Antibody Fv design against a Micromonosporaceae DUF4258 domain-containing protein

An aspartate in a loop sits at the centre of the site on this target, a DUF4258 domain-containing protein from Micromonosporaceae. Both chains of the starting antibody Fv reach it.

Target sequence: MPELWPEGTEWDDGNFGHATAHGISADEIDQVIANGPVYRRNKRGRSADYLALGTTDGGRRVVVAVEWRPATRRVRPITAWEEGQ

Starting Fv: VH: DVQLQESGPSLVKPSQTLSLTCSVTGDSITSDFWSWIRKFPGNRLEYMGYVSYKGGTLYNPSLKSRISITRDTSKNQYYLDLNSVTTEDTATYYCANIGKGYWGQGTLVTVSA VL: DIVLTQSPATLSVTPGNSVSLSCRASQSVDDFLHWYQQKSHESPRLLIKYATQSMSGIPSRFSGSGSGTDFTLSINSVETEDFGMYFCQQDKNPPYTFGGGTKLEIK

In silico complex, binder last:
């Protein structure tokens, strides 16, 4: 499995609303990425390259679909949901 | 409901700074991204830039040396300053939350000697 | 910057007929392509988000399709209130860009 070592998240006007639409805040998504999640490849043909599976600081188990941004070494969150949803 | 309202002068002389205010109600400007867009005569739309929920900015490179977007979180307002305007900056200016599709009514700014 | 090219520039249609408006991106924007309507003296109105998702309150005669670089807005049985400008807009990568627009006018 490829390991990602992102330097953080990348937020812009295009992904902020889409990624936070399912009750996981941008700060919670940042926490998941910072807390060393497990990365798995997403299905081919999807805009998000990877799924990041991890936890928030408050213990919520969250999956974040992310686009890898090699030029900045950041992940761009596309959508997120609590595990089991 | 989220509402955005532009305010500022409708006439600006060339070489001056165009300054506009967007007043936001129904949401906090610290919770989202807030943008300025302009529409030229002839219906061409141009994305000018945003201020992020954390106060960072991104500007269209075509405007980078002339544009500044700032905010005042205590007033729940954000601002556009466009320096050294010419008649080519005559346009209708909109503030917007483009991700959610909320737009102000727009304000026409004419740059004329 | 990602260039969005809309065609045709002007589309003349008799009310009751159906039309399709094209938007092509210079590189893939995935499904981060949105459609706006703007009538004279009004703010842009978001019709379709993420290529295919109609906004609440938008008449069912409006639909969006496509992904990647080729996108279409379809209006089934155009009504007189539909005349105006239509823009596509991408928010895959900043700075965001708009297409040049299609003017829908009465034939």
């Amino acid at each position: 499995m490829p390991e990602l070592w992102p330097e953080g998240t990348e937020w812009d006007d295009g992904n902020f609303g889409h990624a936070t639409a399912h009750g996981i805040s941008a700060d919670e998504i940042d926490q998941v990425i910072a807390n060393g999640p497990v990365y798995r490849r997403n299905k081919r043909g999807r805009s998000a390259d990877y799924l990041a599976l991890g936890t928030t600081d408050g213990g919520r188990r969250v999956v974040v679909a992310v686009e890898w941004r090699p030029a900045t070494r950041r992940v761009r969150p596309i959508t997120a949901w609590e595990e089991g949803q | 409901d989220v509402q955005l309202q532009e305010s500022g002068p409708s006439l600006v002389k060339p070489s001056q700074t165009l300054s506009l205010t967007c007043s936001v109600t129904g949401d906090s400007i610290t919770s989202d991204f807030w943008s300025w867009i302009r529409k030229f005569p002839g219906n061409r739309l141009e994305y000018m830039g945003y201020v992020s929920y954390k106060g960072g900015t991104l500007y269209n490179p075509s405007l980078k040396s002339r544009i500044s977007i700032t905010r005042d979180t205590s007033k729940n307002q954000y601002y556009l300053d466009l320096n050294s305007v010419t008649t080519e900056d005559t346009a209708t200016y909109y503030c917007a939350n483009i991700g959610k599709g909320y737009w102000g009514q727009g304000t026409l700014v004419t740059v004329s000697a | 910057d990602i260039v969005l090219t809309q065609s045709p520039a002007t589309l003349s249609v008799t009310p009751g007929n159906s039309v399709s408006l094209s938007c092509r991106a210079s590189q893939s924007v995935d499904d981060f392509l949105h459609w706006y309507q703007q009538k004279s003296h009004e703010s842009p109105r978001l019709l379709i988000k993420y290529a295919t998702q109609s906004m609440s309150g938008i008449p069912s005669r409006f639909s969006g399709s496509g992904s990647g670089t080729d996108f279409t807005l379809s209006i089934n049985s155009v009504e007189t209130e539909d005349f105006g400008m239509y823009f596509c807009q991408q928010d895959k990568n900043p700075p965001y860009t708009f297409g040049g627009g299609t003017k829908l006018e009465i034939k």

Numbering runs sequentially along each chain rather than by an antibody scheme, and binder residues are marked heavy or light. The aspartate is target D13, in the W11 to G14 loop. The target also presents helical F16, G17 and H18, and charged strand residues E67, R69 and R76. All structures and effects on binding described here are computed predictions, not laboratory measurements. Each step makes one or more swaps in the template, the best design so far.

1. Heavy F33L + light D30W + light F32G. Heavy F33, in CDR-H1, lies against target W11, D12, D13 and F16. In CDR-L1, light D30 touches target S47 near E67, and light F32 rests on target I78. For this binder, the set is predicted to hinder binding. The variant cannot be placed reliably on the target. Lost aromatic packing is a plausible cause, though no swap is isolated.

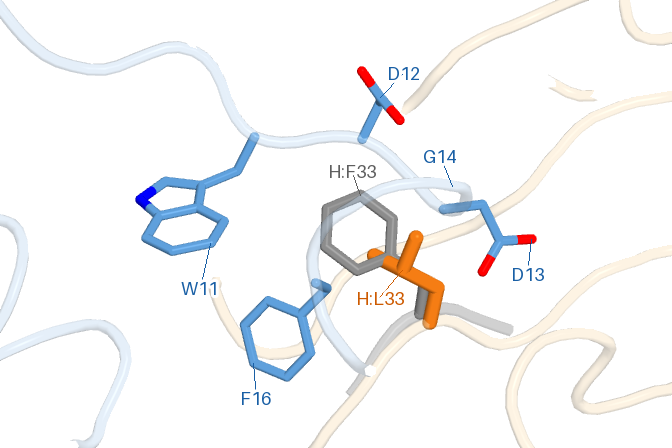
Heavy F33L overlaid on the template's pose, with the old side chain gray, the new one orange, and target W11, D12, D13, G14 and F16 blue. Dashes in these pictures mark polar contacts in a single prediction; the discussion ignores those that don't recur across predictions.

2. Heavy L58E + heavy G99N + light N93E. Heavy L58 (CDR-H2) has no lasting target contact, heavy G99 (CDR-H3) grazes target D13, and light N93 (CDR-L3) hydrogen-bonds to target R69. These swaps are expected to raise affinity, and they enter the template. Light E93 forms a salt bridge with target R69, despite lying near E67. Heavy N99 brushes target D13, F16 and G17, heavy E58 stays unengaged, and heavy S35 loses its hydrogen bond to target D13. The new charge pair may contribute.

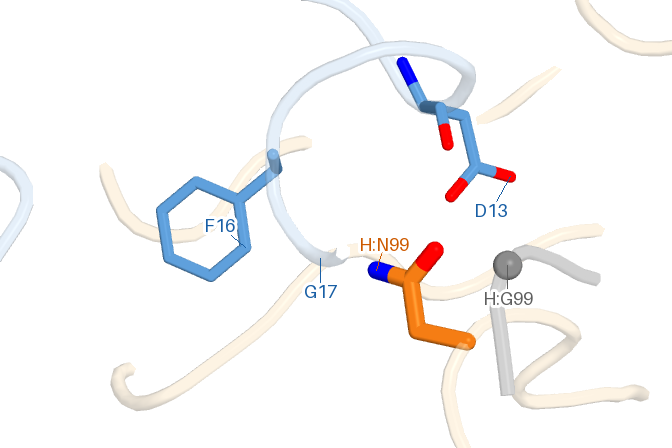
Heavy G99N beside target D13, F16 and G17.

3. Heavy Y50K. This CDR-H2 tyrosine sits against target D12 and D13. Predicted binding deteriorates sharply after the swap, and the template stands. No dependable bound arrangement emerges. Lysine might seem a natural partner for aspartates, but a charge may be hard to bury here.

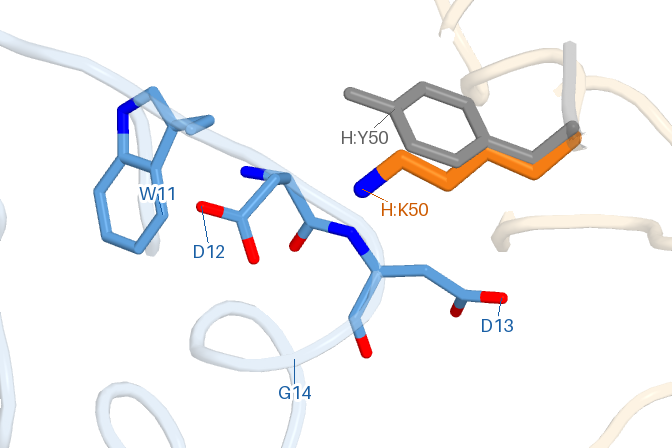
Heavy Y50K overlaid on the template's pose, with target W11, D12, D13 and G14.

4. Heavy F33S. The phenylalanine covers target W11, D12, D13 and F16. For this binder, serine is predicted to hinder binding severely, so it is dropped. The complex is too uncertain to read contacts from. A small polar side chain probably cannot replace the ring's broad surface.

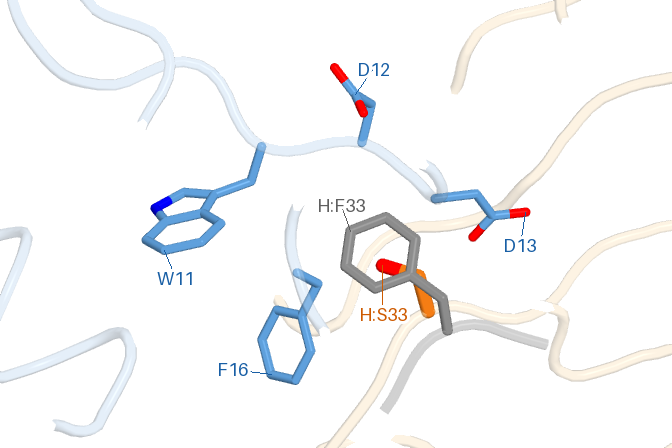
Heavy F33S with target W11, D12, D13 and F16.

5. Light D91N. This CDR-L3 aspartate rests on target G14. The swap is expected to raise affinity for the target and is carried forward. Light N91 keeps that contact and adds a hydrogen bond to the backbone of target D13. The amide likely suits this spot because it offers a donor at nearly the same size, while removing negative charge beside an acidic loop.

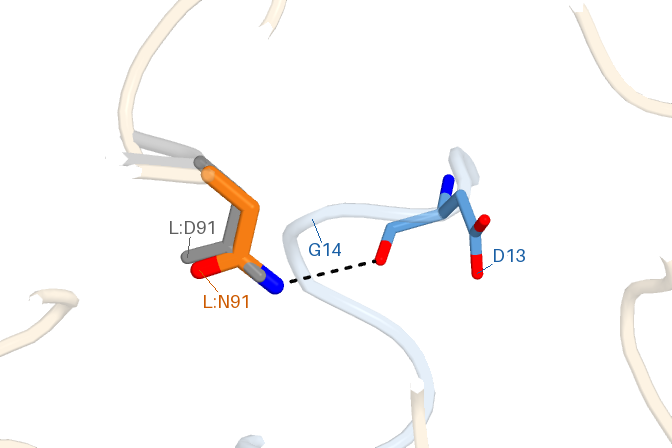
Light D91N next to target D13 and G14.

6. Heavy N99I + light D31L + light N91Y. In the current template, heavy N99 hydrogen-bonds to target D13 and touches G17, while light D31 (CDR-L1) hydrogen-bonds to target H18. Light N91 holds the target D13 backbone and touches G14. Modelled binding deteriorates greatly, and the template is unchanged. No trustworthy placement is found. Replacing compact hydrogen-bonding groups with greasy or bulky ones may leave the target's polar atoms without partners.

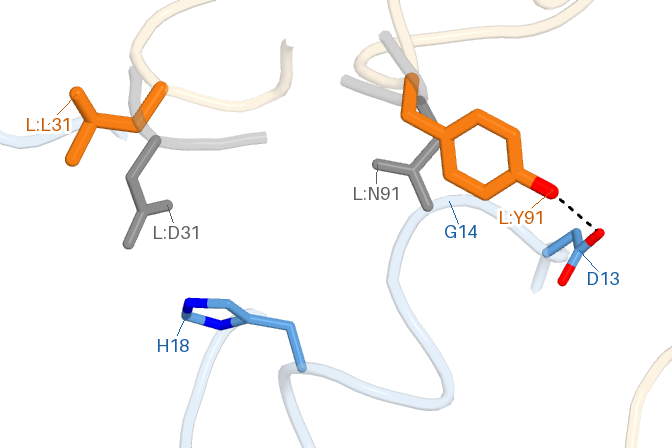
Light N91Y + light D31L with target D13, G14 and H18.

7. Light K92R. This CDR-L3 lysine forms a salt bridge with target E67 and a backbone hydrogen bond to target R76, whose positive charge is close by. For this binder, arginine is predicted to help binding, and it joins the template. Both bonds persist, and light R92 now lies near target R69 too. The contacts do not explain the gain, although the broader guanidinium group may meet target E67 with better geometry.

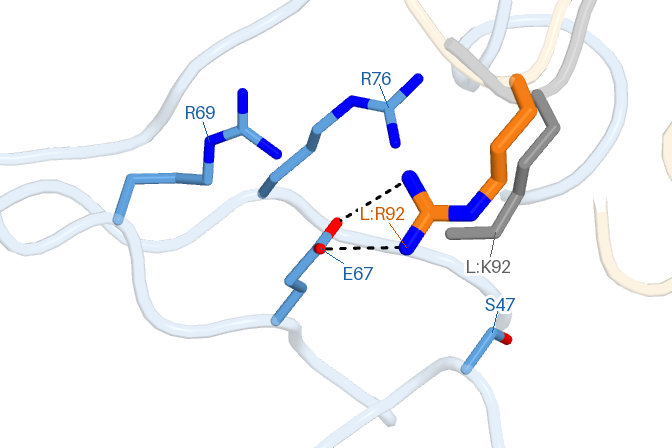
Light K92R among target S47, E67, R69 and R76.

8. Light Y96F. This CDR-L3 tyrosine lies against target D13 and G14, hydrogen-bonding to their backbone and to target D12. The swap is expected to leave affinity roughly intact, and the template keeps tyrosine. Light F96 retains the packing without the hydrogen bonds. This suggests that the ring does most of the work, with the hydroxyl's bonds perhaps only repaying the cost of leaving water.

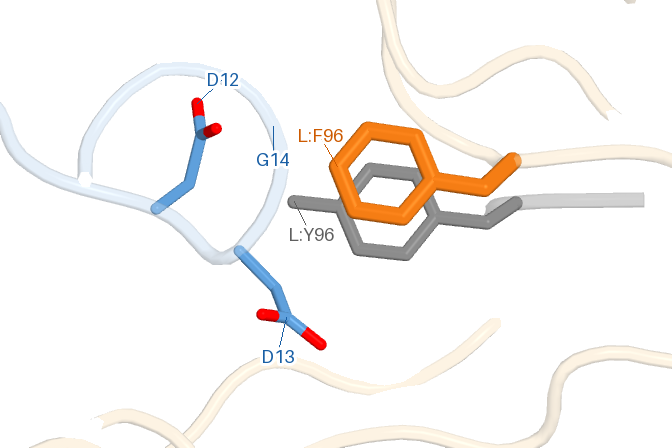
Light Y96F beside target D12, D13 and G14.

9. Heavy S31A + heavy Y50E + light R92Q. Heavy S31 (CDR-H1) skims target F16, heavy Y50 contacts target D12 and D13, and light R92 engages target E67 and R76. Computed binding deteriorates greatly, and the set is discarded. Heavy A31 still skims target F16, but heavy E50 puts negative charge beside target D13, which loses hydrogen bonds from heavy Y47, heavy N99 and light N91. Light Q92 bonds to target R76 but gives up the salt bridge. Repulsion and the lost charge pair could both contribute.

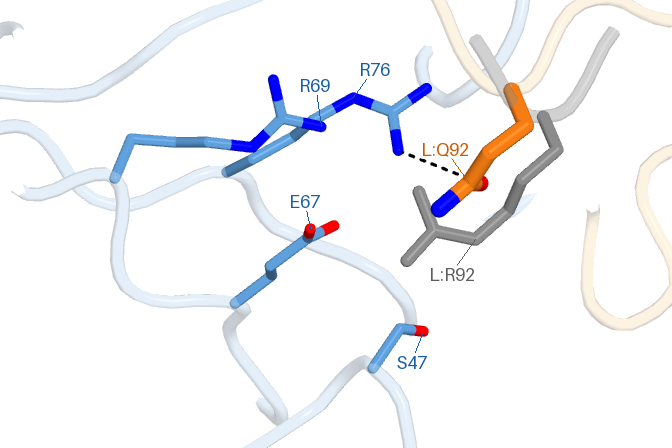
Light R92Q with target S47, E67, R69 and R76.

10. Heavy F33Y. The existing ring spans target W11, D12, D13 and F16. For this binder, the swap is predicted to be about binding-neutral, so phenylalanine stays. Heavy Y33 keeps the packing except on target W11, and heavy K54 loses its salt bridge with target D30. Retaining the ring appears sufficient, with no evident benefit from the hydroxyl in this setting.

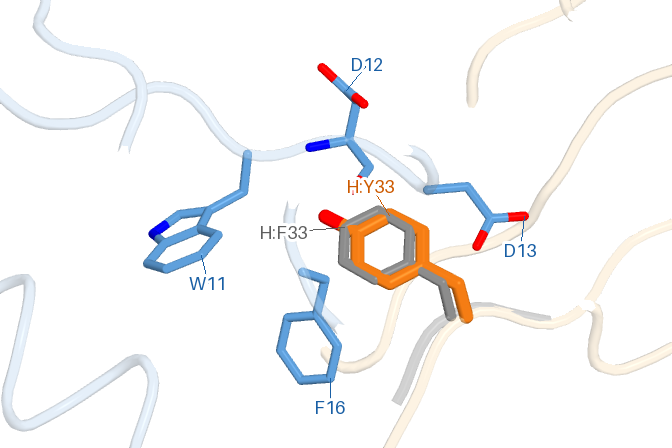
Heavy F33Y against target W11, D12, D13 and F16.

11. Light Y50R + light N91T + light Y96H. Light Y50 (CDR-L2) leans on target H18 and hydrogen-bonds to its backbone, while light N91 and light Y96 grip the target's D12 to G14 stretch. The swaps are expected to lower affinity substantially and are not kept. Light R50 touches target H18 and bonds to S47, light T91 contacts target G14 and R76, and light H96 bonds to target D13. However, the hydrogen bonds from these positions to the loop backbone vanish, as does that from heavy N99 to target D13. A looser hold on the loop may outweigh the additions.

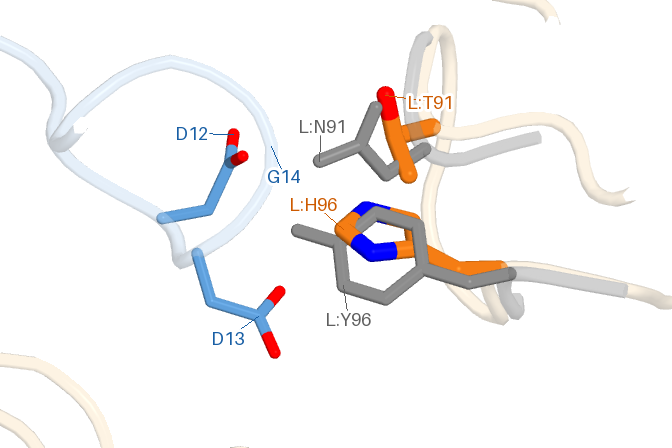
Light Y96H + light N91T around target D12, D13 and G14.

12. Heavy F33A + light R92K + light Y96R. Heavy F33 and light Y96 both press on the loop around target D13, and light R92 pairs with target E67. Predicted binding deteriorates steeply, leaving the template as it is. The variant has no reliable bound structure. The loss of both rings is a likely cause, and the lysine also reverses the favorable swap of step 7.

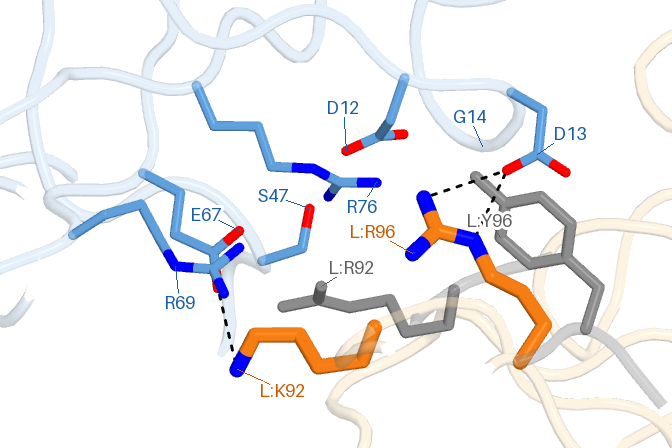
Light Y96R + light R92K with target D12, D13, G14, E67, R69 and R76.

13. Light R92A. The arginine has its salt bridge to target E67 and its backbone bond to target R76. For this binder, alanine is predicted to hinder binding, and arginine remains. Light A92 only grazes target R76, and neighbouring light E93 loses its salt bridge with target R69. A long cationic side chain seems to anchor this part of CDR-L3.

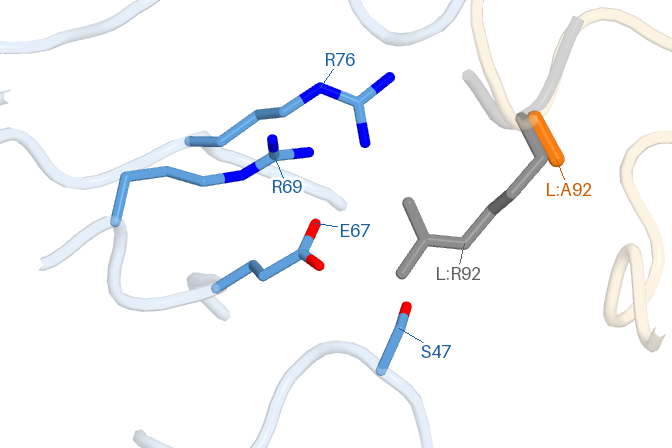
Light R92A near target S47, E67, R69 and R76.

14. Heavy F33Y + heavy Y50N + light E93D. Both heavy-chain rings touch target D12 and D13, with heavy F33 also reaching target W11 and F16. Light E93 pairs with target R69. The combination is expected to raise affinity and becomes the template. Heavy Y33 packs as in step 10, but now hydrogen-bonds to the backbone of target W11 and D12. Heavy N50 and light D93 make only glancing contacts, and light N91 loses its bond to the target D13 backbone. Since tyrosine alone is neutral, the smaller heavy N50 may give it room to bond, though the swaps' contributions cannot be separated.

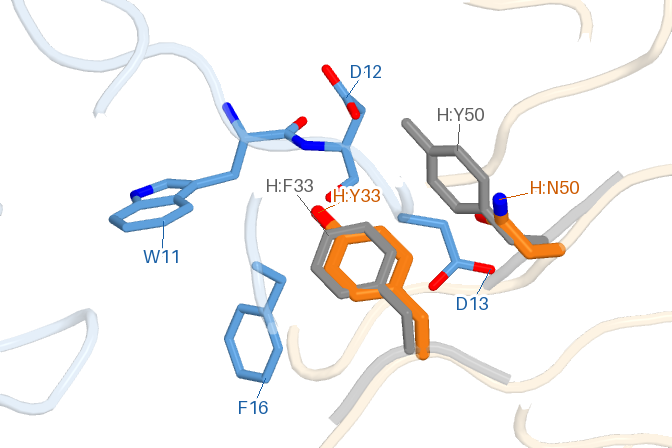
Heavy F33Y + heavy Y50N beside target W11, D12, D13 and F16.

15. Heavy Y33E + heavy N50H + heavy K54H. Heavy Y33 bonds to the loop backbone and covers target D12, D13 and F16. In CDR-H2, heavy N50 just reaches target D13, and heavy K54 brushes target D27 and D30. Modelled binding deteriorates drastically, and the template holds. No credible arrangement is obtained. Trading a ring for a carboxylate beside the target's aspartates is a probable cause, though the histidines may share responsibility.

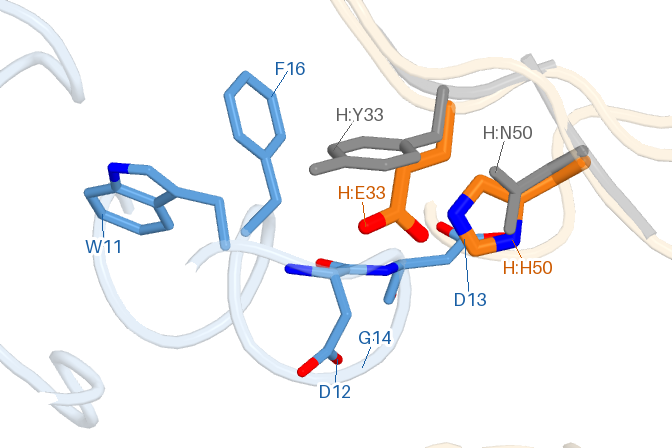
Heavy Y33E + heavy N50H overlaid on the template's pose, with target W11, D12, D13 and F16.

16. Light D31E + light Y50W + light D93N. Light D31 hydrogen-bonds to target H18, light Y50 touches that histidine and bonds to its backbone, and light D93 skims target R69 and R76. For this binder, the set is predicted to help binding and is adopted. Light E31 keeps the hydrogen bond and adds packing on target H18, while light W50 covers target G17 and H18 without the backbone bond. Light N93 has no persistent contact, and heavy N99 gains a bond to the target D13 backbone. Fuller coverage of the helix may explain the gain.

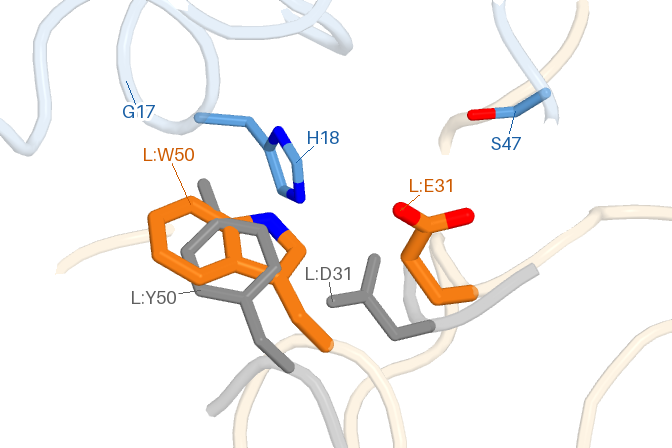
Light Y50W + light D31E with target G17, H18 and S47.

The best design is the template after step 16, which has a confidently modelled interface and is predicted to bind far better than the start. Its net swaps are heavy F33Y + Y50N + L58E + G99N and light D31E + Y50W + D91N + K92R, with light 93 back at asparagine.

Final Fv: VH: DVQLQESGPSLVKPSQTLSLTCSVTGDSITSDYWSWIRKFPGNRLEYMGNVSYKGGTEYNPSLKSRISITRDTSKNQYYLDLNSVTTEDTATYYCANINKGYWGQGTLVTVSA VL: DIVLTQSPATLSVTPGNSVSLSCRASQSVDEFLHWYQQKSHESPRLLIKWATQSMSGIPSRFSGSGSGTDFTLSINSVETEDFGMYFCQQNRNPPYTFGGGTKLEIK

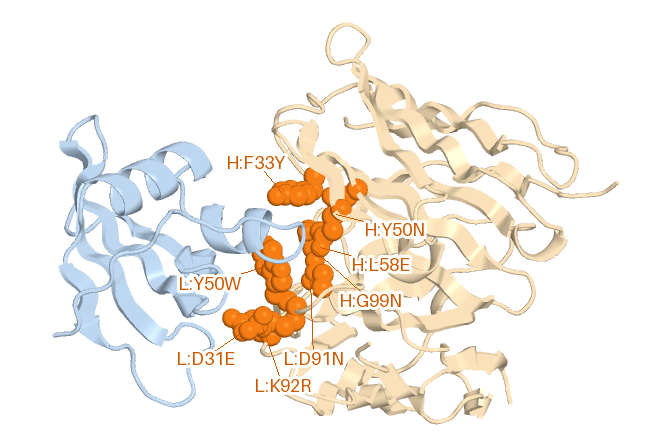
The whole final complex, with the target pale blue, the binder pale orange, and side chains that differ from the start as orange spheres.

The predictions favor surrounding the target's D13 loop with rings and neutral hydrogen-bond donors. Heavy 33 calls for an aromatic residue, with tyrosine bonding to the loop backbone in the designs that carry heavy N50. Light 96 accepts tyrosine or phenylalanine. Asparagine is preferred to aspartate at light 91, and it joins heavy N99 and framework heavy Y47 in bonding to target D13.

Beyond the loop, the predictions favor arginine at light 92, facing target E67. Light E31, F32 and W50 enclose target H18, although they are only changed alongside other swaps. Light 93 appears tolerant, and heavy E58 has no demonstrated role.

The clearest things to avoid, by these predictions, are a small side chain at heavy 33, lysine at heavy 50 and truncation of light 92. Combined swaps also argue, less directly, against acids at heavy 33 or 50 and against replacing the amides at heavy 99 and light 91. Although the loop is acidic, no variant that adds a positive charge beside it is predicted to bind better.